# A nanobody against a DUF4160 protein, mutation by mutation

The starting nanobody sat with all three CDR loops against a DUF4160 domain-containing protein from Bacillota.

Target: MPELCRFYNIVIKMIYSDNGQHNKPHFHVYYAEFEASVGVDGELLAGSLPVKQLKLVQAWAAIHEEELYKAWNMAVKNVPFGKIEPLR

Starting nanobody: EVQLVESGGGLVQPGGSLRLSCAASGFPIRDYGMSWVRQAPGKGLEWVSYISAIDGSTNYADSVKGRFTISRDNSKNTLYLQMNSLRAEDTASYYCARGPYEFGNYGVWGQGTLVTVSS

Predicted starting complex, target first:
Amino acid sequence: MPELCRFYNIVIKMIYSDNGQHNKPHFHVYYAEFEASVGVDGELLAGSLPVKQLKLVQAWAAIHEEELYKAWNMAVKNVPFGKIEPLR
Amino acid sequence: EVQLVESGGGLVQPGGSLRLSCAASGFPIRDYGMSWVRQAPGKGLEWVSYISAIDGSTNYADSVKGRFTISRDNSKNTLYLQMNSLRAEDTASYYCARGPYEFGNYGVWGQGTLVTVSS
């Protein structure tokens, strides 16, 4: 599962050909014992995150929205995609 | 209060089977990745198995693949480990833990249940 980004101990990944679990663009987030699926639009789709980390992920997603849609379009076509800048 | 309580350990002969249970309270297990971890006498911790909160996918250590099955019953808030074809090397205290193995962080641990495999 390729890593898109990490910041503040949050790890963000996007799965190649991930078109069976959620029917909209999304990525996976890992922080400590927590894991979640979050839409590019910031919606928590599955799993959980502490409130602070969810807010940080949502802010990051808003900043990099176009890059995330591009990465999603590549991932569903099984095409390698690059990393995205972390939240400062 | 967040708590995990393991049960189902005991003495079993090589080639036997055993099912471990882990009752969770204080949180819904459907929202968290859950792991089984074991510790053989005098040894360090060894990750055994994981079930994802995102998609329910399962992963196993190479040493147990094909013999052990992790599962959960969200309605009973309980995690399971079905252990088949047990070997002496499987002798350990088995712990359930909240969190994925990949990041090495388990926020909540149970007290463990002892499994002894001996002829």

Numbering runs sequentially along each chain, without an antibody scheme. All structures and changes in binding were computed, not measured.

In CDR1, D31 hydrogen-bonded to target S48 and Y32 lay against target F34. CDR2 gathered around target E35, while CDR3 paired R98 and E102 with the target's E33 and K13. Mutated positions below always belong to the binder.

## D55->S + G107->K

This variant seemed, in prediction, to bind less strongly than the starting design, our first lead. D55 had only grazed target Q21, and G107 target E33. Lysine might have complemented that glutamate, but no reliable pose emerged.

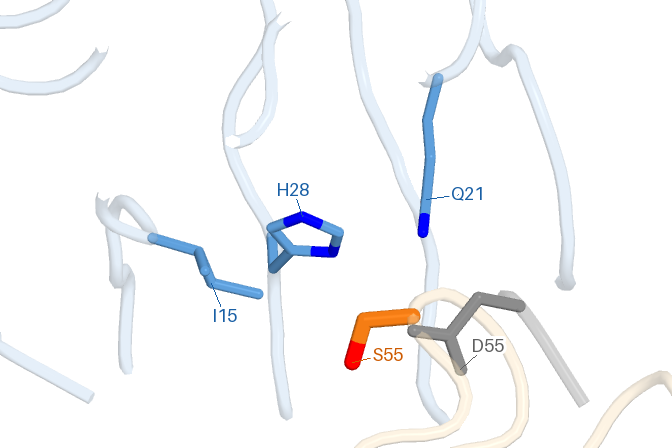
D55->S near target I15, Q21 and H28, with the old side chain gray, the new one orange and target residues blue. These views use one predicted model apiece and draw its polar contacts as dashes; only those that persist from model to model count as bonds in the text.

## Y50->L + G99->S

The prediction: a worse binder. Leucine could not keep Y50's hydrogen bond to target E35, and serine added a side chain beside target E33. With the docking uncertain, neither could be singled out.

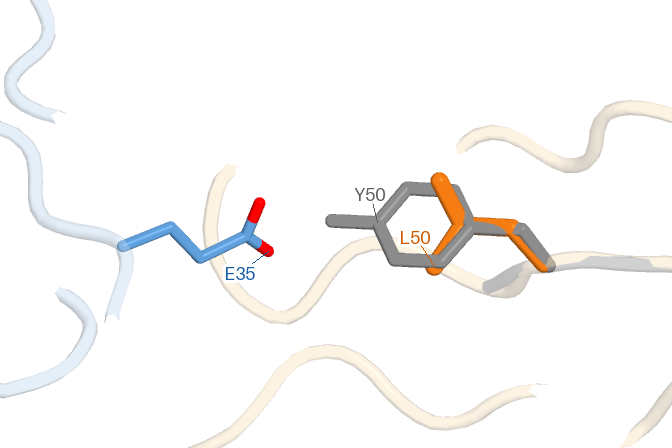
Y50->L near target E35, overlaid on the lead's pose.

## D31->R + F103->P

Predicted affinity stayed about level, and the lead was retained. R31 hydrogen-bonded to target S48 through its backbone, which tolerated the charge reversal. Proline gave up F103's packing on target V11 and Y30, so either that packing was dispensable or R31 compensated.

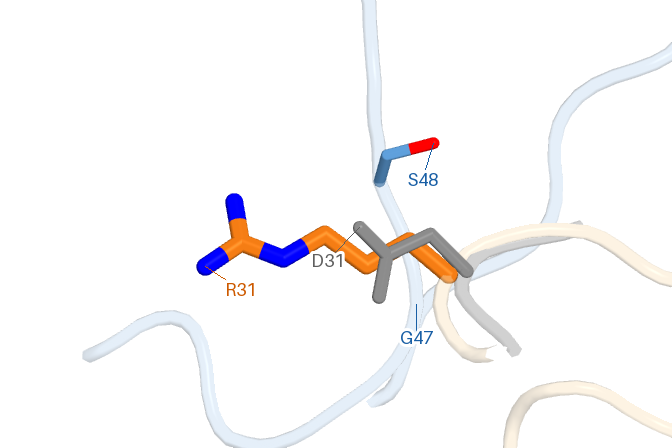
D31->R beside target G47 and S48.

## D55->S + F103->Y

On this prediction, the pair would weaken binding. Tyrosine added a hydroxyl to the ring that had rested on target V11 and Y30, and the model found no convincing placement. D55->S, now in a second setback, was also a suspect.

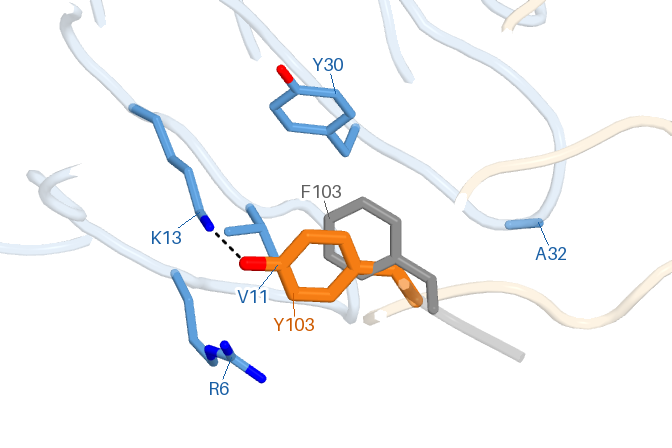
F103->Y among target V11, K13 and Y30.

## Y32->R + G99->F + G107->D

The modelled variant appeared to bind less strongly than the current lead. Arginine replaced the ring against target F34, while a bulky group and an acid replaced glycines near target E33. Crowding or repulsion was plausible, though the pose was unresolved.

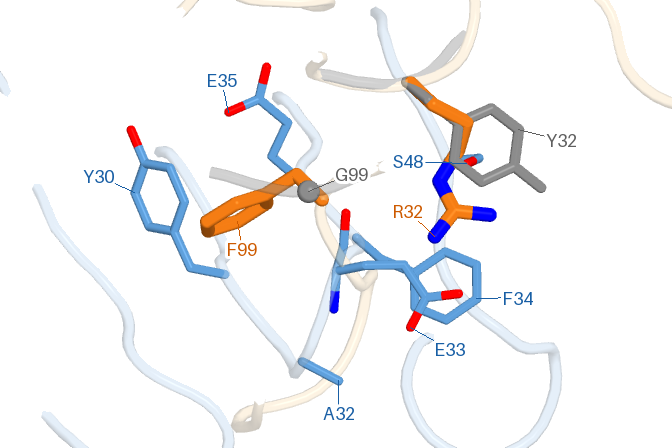
G99->F and Y32->R near target E33 and F34, overlaid on the lead's pose.

## G33->H + I54->H + P100->H

The computed result: a worse binder, with no dependable pose. I54 had nestled against target H28, Y30 and E35 through S37, where a polar ring may have fitted poorly. The other histidines replaced compact residues beside target E35 and E33.

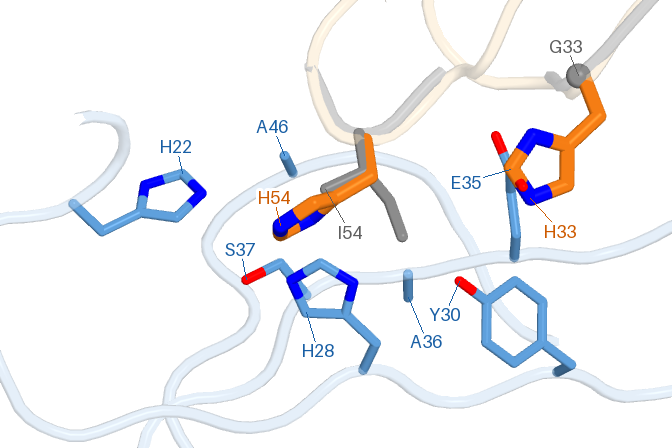
I54->H and G33->H near target H28, Y30 and E35, overlaid on the lead's pose.

## P28->T + P100->N

Predicted affinity rose, making this the current lead. Position 28 had no stable target contact before or after. N100 traded proline's packing on target E33 for a glancing touch on target E35. These contacts did not explain the gain; removing prolines may have let the loops relax.

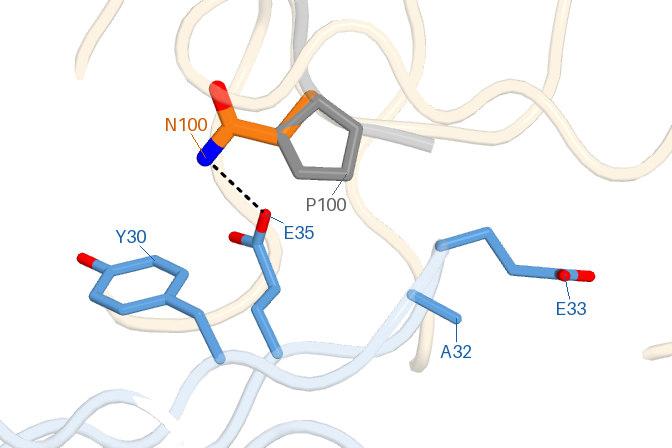
P100->N near target Y30, E33 and E35.

## D31->E + G107->E

These mutations would, by prediction, make binding much weaker. D31's backbone had held target S48, and glutamate lengthened its side chain. E107 may have repelled target E33, but the variant could not be placed with confidence.

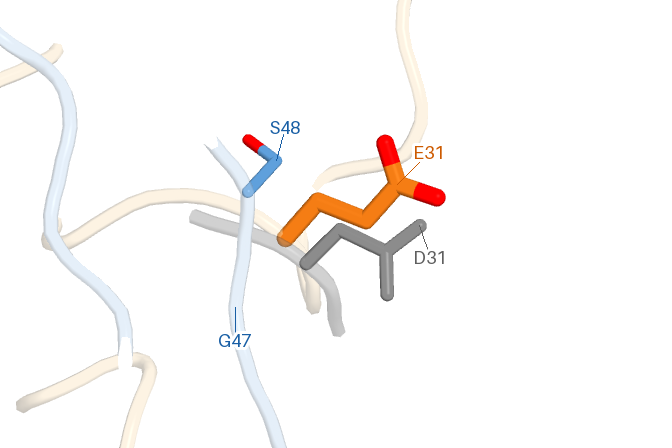
D31->E beside target G47 and S48.

## Y32->R + E102->P

In the model, this variant seemed to bind far less strongly than the current lead, and its pose was doubtful. It removed both the aromatic partner of target F34 and the acid paired with target K13. Either loss could have mattered.

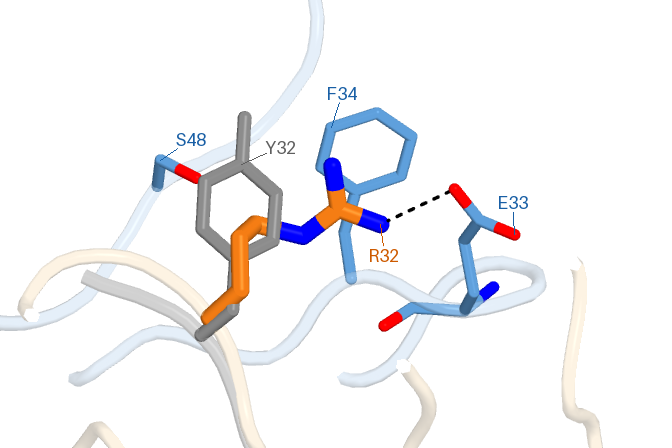
Y32->R near target E33, F34 and S48.

## D55->S + N100->Y

The forecast: a much worse binder, without a settled pose. Tyrosine may have been too large where N100 brushed target E35. Serine again removed the aspartate near target Q21, confounding that reading.

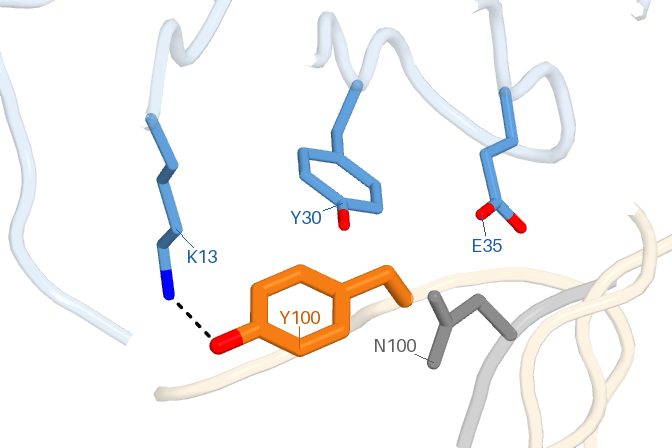
N100->Y near target K13, Y30 and E35.

## D31->E + A53->T

Expected affinity fell sharply. A53 had sat against target E35 and hydrogen-bonded to it through the backbone, so a branched threonine may have crowded it. However, D31->E was present again, and no trustworthy pose separated their effects.

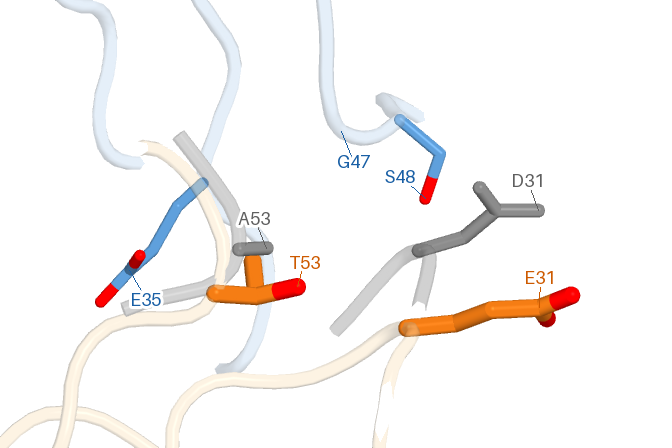
A53->T and D31->E near target E35, G47 and S48.

## I54->L + G99->H

On this prediction, binding would become much weaker, with the docking unclear. Leucine kept I54's hydrophobicity but moved its branch point, perhaps spoiling the fit against target H28, Y30, E35 and A36. Histidine also added bulk near target E33.

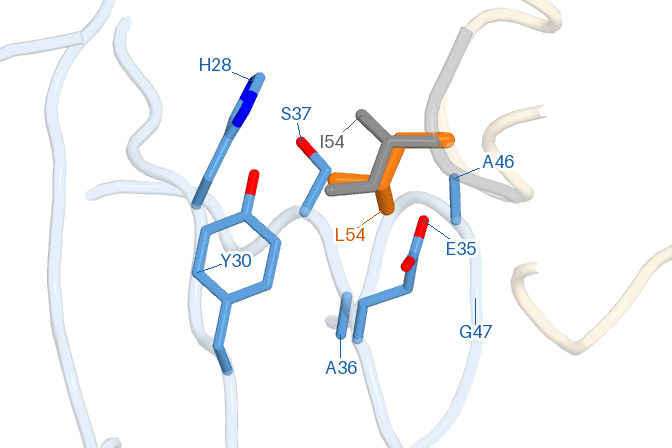
I54->L near target H28, Y30 and A36, overlaid on the lead's pose.

## Y32->F + N105->S

This variant appeared, as modelled, to bind more strongly and became the current lead. F32 still lay against target F34, suggesting that the ring sufficed without its hydroxyl. S105, like asparagine, rested on target A32. The unchanged partners left the gain unexplained.

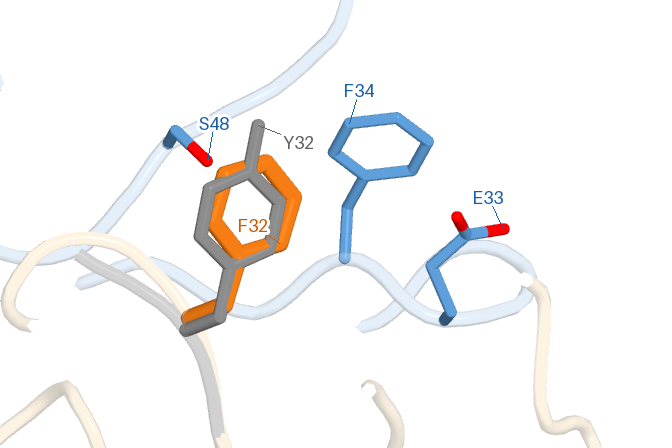
Y32->F near target E33, F34 and S48.

## G99->R + F103->G

The predicted outcome: a far worse binder, with no credible pose. Glycine removed the ring covering target V11 and Y30. Since proline there had been tolerated alongside D31->R, suspicion also fell on R99: every replacement of G99, beside target E33, had accompanied a decline.

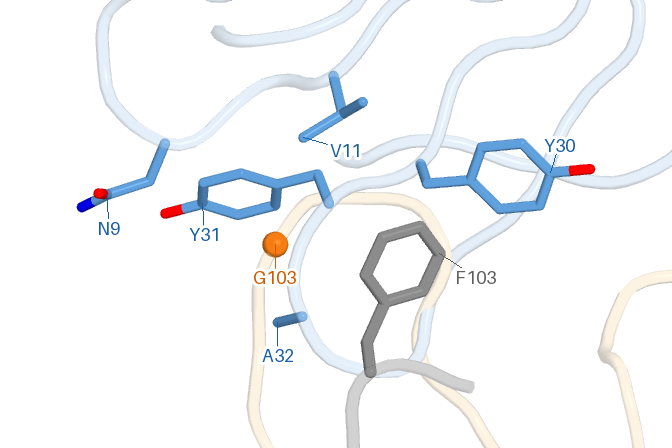
F103->G near target V11 and Y30, overlaid on the lead's pose.

## I29->L + Y50->P + S105->N

Computed affinity rose, and all three mutations entered the current lead. Position 29 stayed off the target. P50 surrendered the hydrogen bond and packing with target E35, showing they were not essential, and I54 lost touch with target S37.

Meanwhile, the restored N105 hydrogen-bonded to the backbone of target A32. N100 gained hydrogen bonds to the backbone of target A32 and F34, and a main-chain bond with target E33. CDR3 had apparently settled more closely, though no single mutation could take the credit.

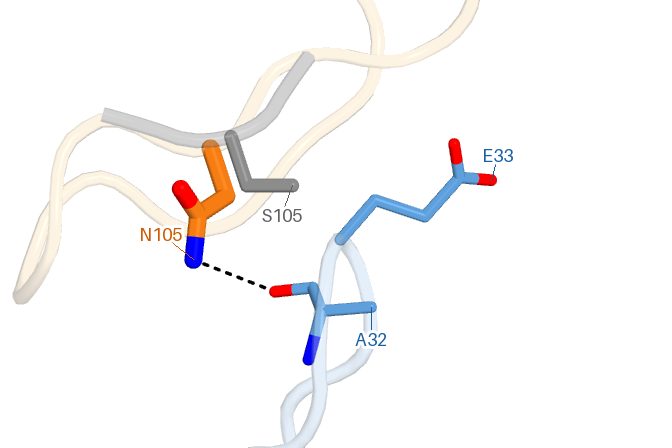
S105->N beside target A32 and E33.

## D31->E + N100->P + F103->I

This combination was predicted to make binding much weaker. E31 kept a backbone hydrogen bond to target S48 but lost the main-chain pairing. P100 lay against target E33 and E35 without asparagine's hydrogen bonds, as expected of a residue lacking both a side-chain amide and a backbone NH. I103 reached target Y30 but no longer V11 or K13.

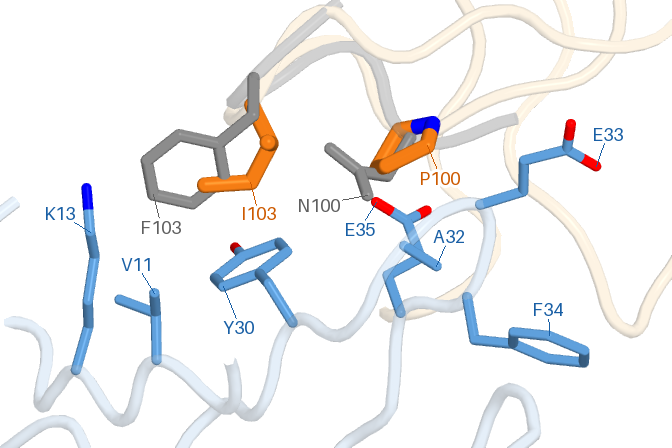
N100->P and F103->I near target V11, Y30 and A32 through E35.

## I54->F + N100->L

Judging by the prediction, this variant bound far less strongly than the current lead, and its position was uncertain. Phenylalanine may have overfilled I54's site by target H28 and A36. Leucine resembled N100 in size but had no amide for the target backbone.

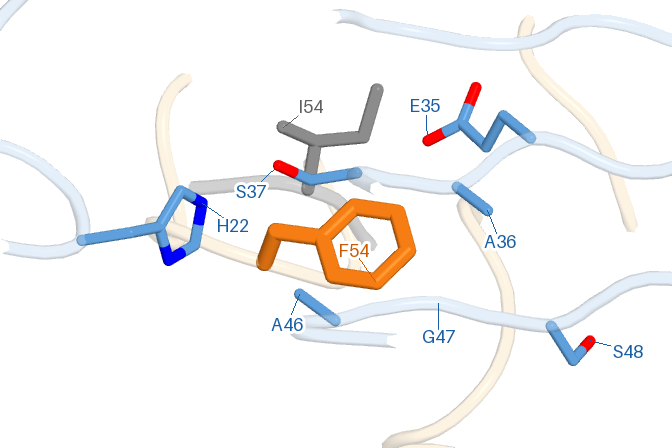
I54->F near target E35, A36 and S37, overlaid on the lead's pose.

## N100->E + F103->L + N105->S

The modelled result: a much worse binder, lacking a firm pose. Both asparagines that had bonded to the backbone of target A32 were gone, and leucine shrank the cover over target V11 and Y30. E100 may also have been repelled by target E33 and E35.

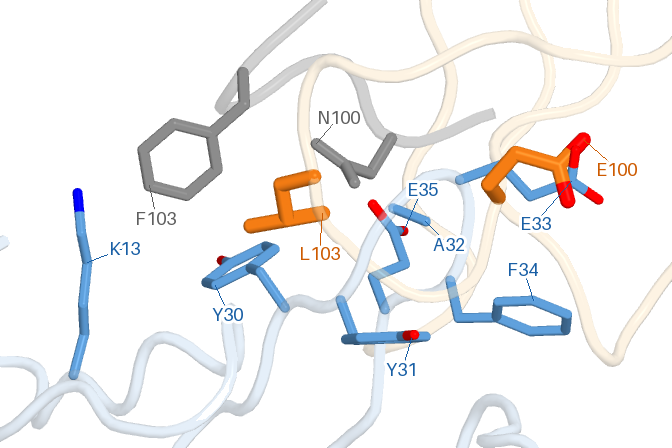
N100->E and F103->L near target Y30, A32 and E33, overlaid on the lead's pose.

## The final design

The best design carried P28->T + I29->L + Y32->F + Y50->P + P100->N. It was predicted to bind far better than the start, with moderate confidence in its interface.

Final nanobody: EVQLVESGGGLVQPGGSLRLSCAASGFTLRDFGMSWVRQAPGKGLEWVSPISAIDGSTNYADSVKGRFTISRDNSKNTLYLQMNSLRAEDTASYYCARGNYEFGNYGVWGQGTLVTVSS

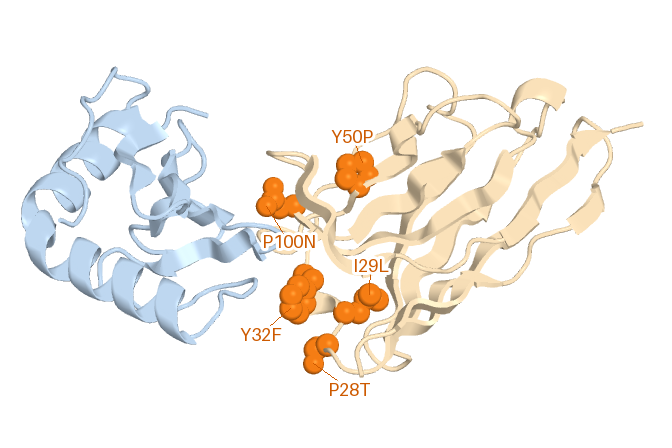
The final complex, target pale blue and binder pale orange, with side chains that differ from the start as orange spheres.

## What this target wants

The predictions favored a binder that gripped the target's A32 to E35 stretch. Binder N100 and N105 offered amides to its backbone, F32 laid a ring on target F34, and S52 and A53 hydrogen-bonded to target E35. Around this core, binder I54 supplied branched hydrophobic packing by target H28 and Y30, and F103 covered target V11 and Y30, although it was not indispensable. Binder R98 and E102 complemented target E33 and K13, while the backbone at binder position 31 held target S48.

The predictions argued against replacing binder G99, G107, I54 or N100, and against D31->E, Y32->R and D55->S. Each of those changes came with other mutations, so these are recurring warnings whose individual effects remain untested.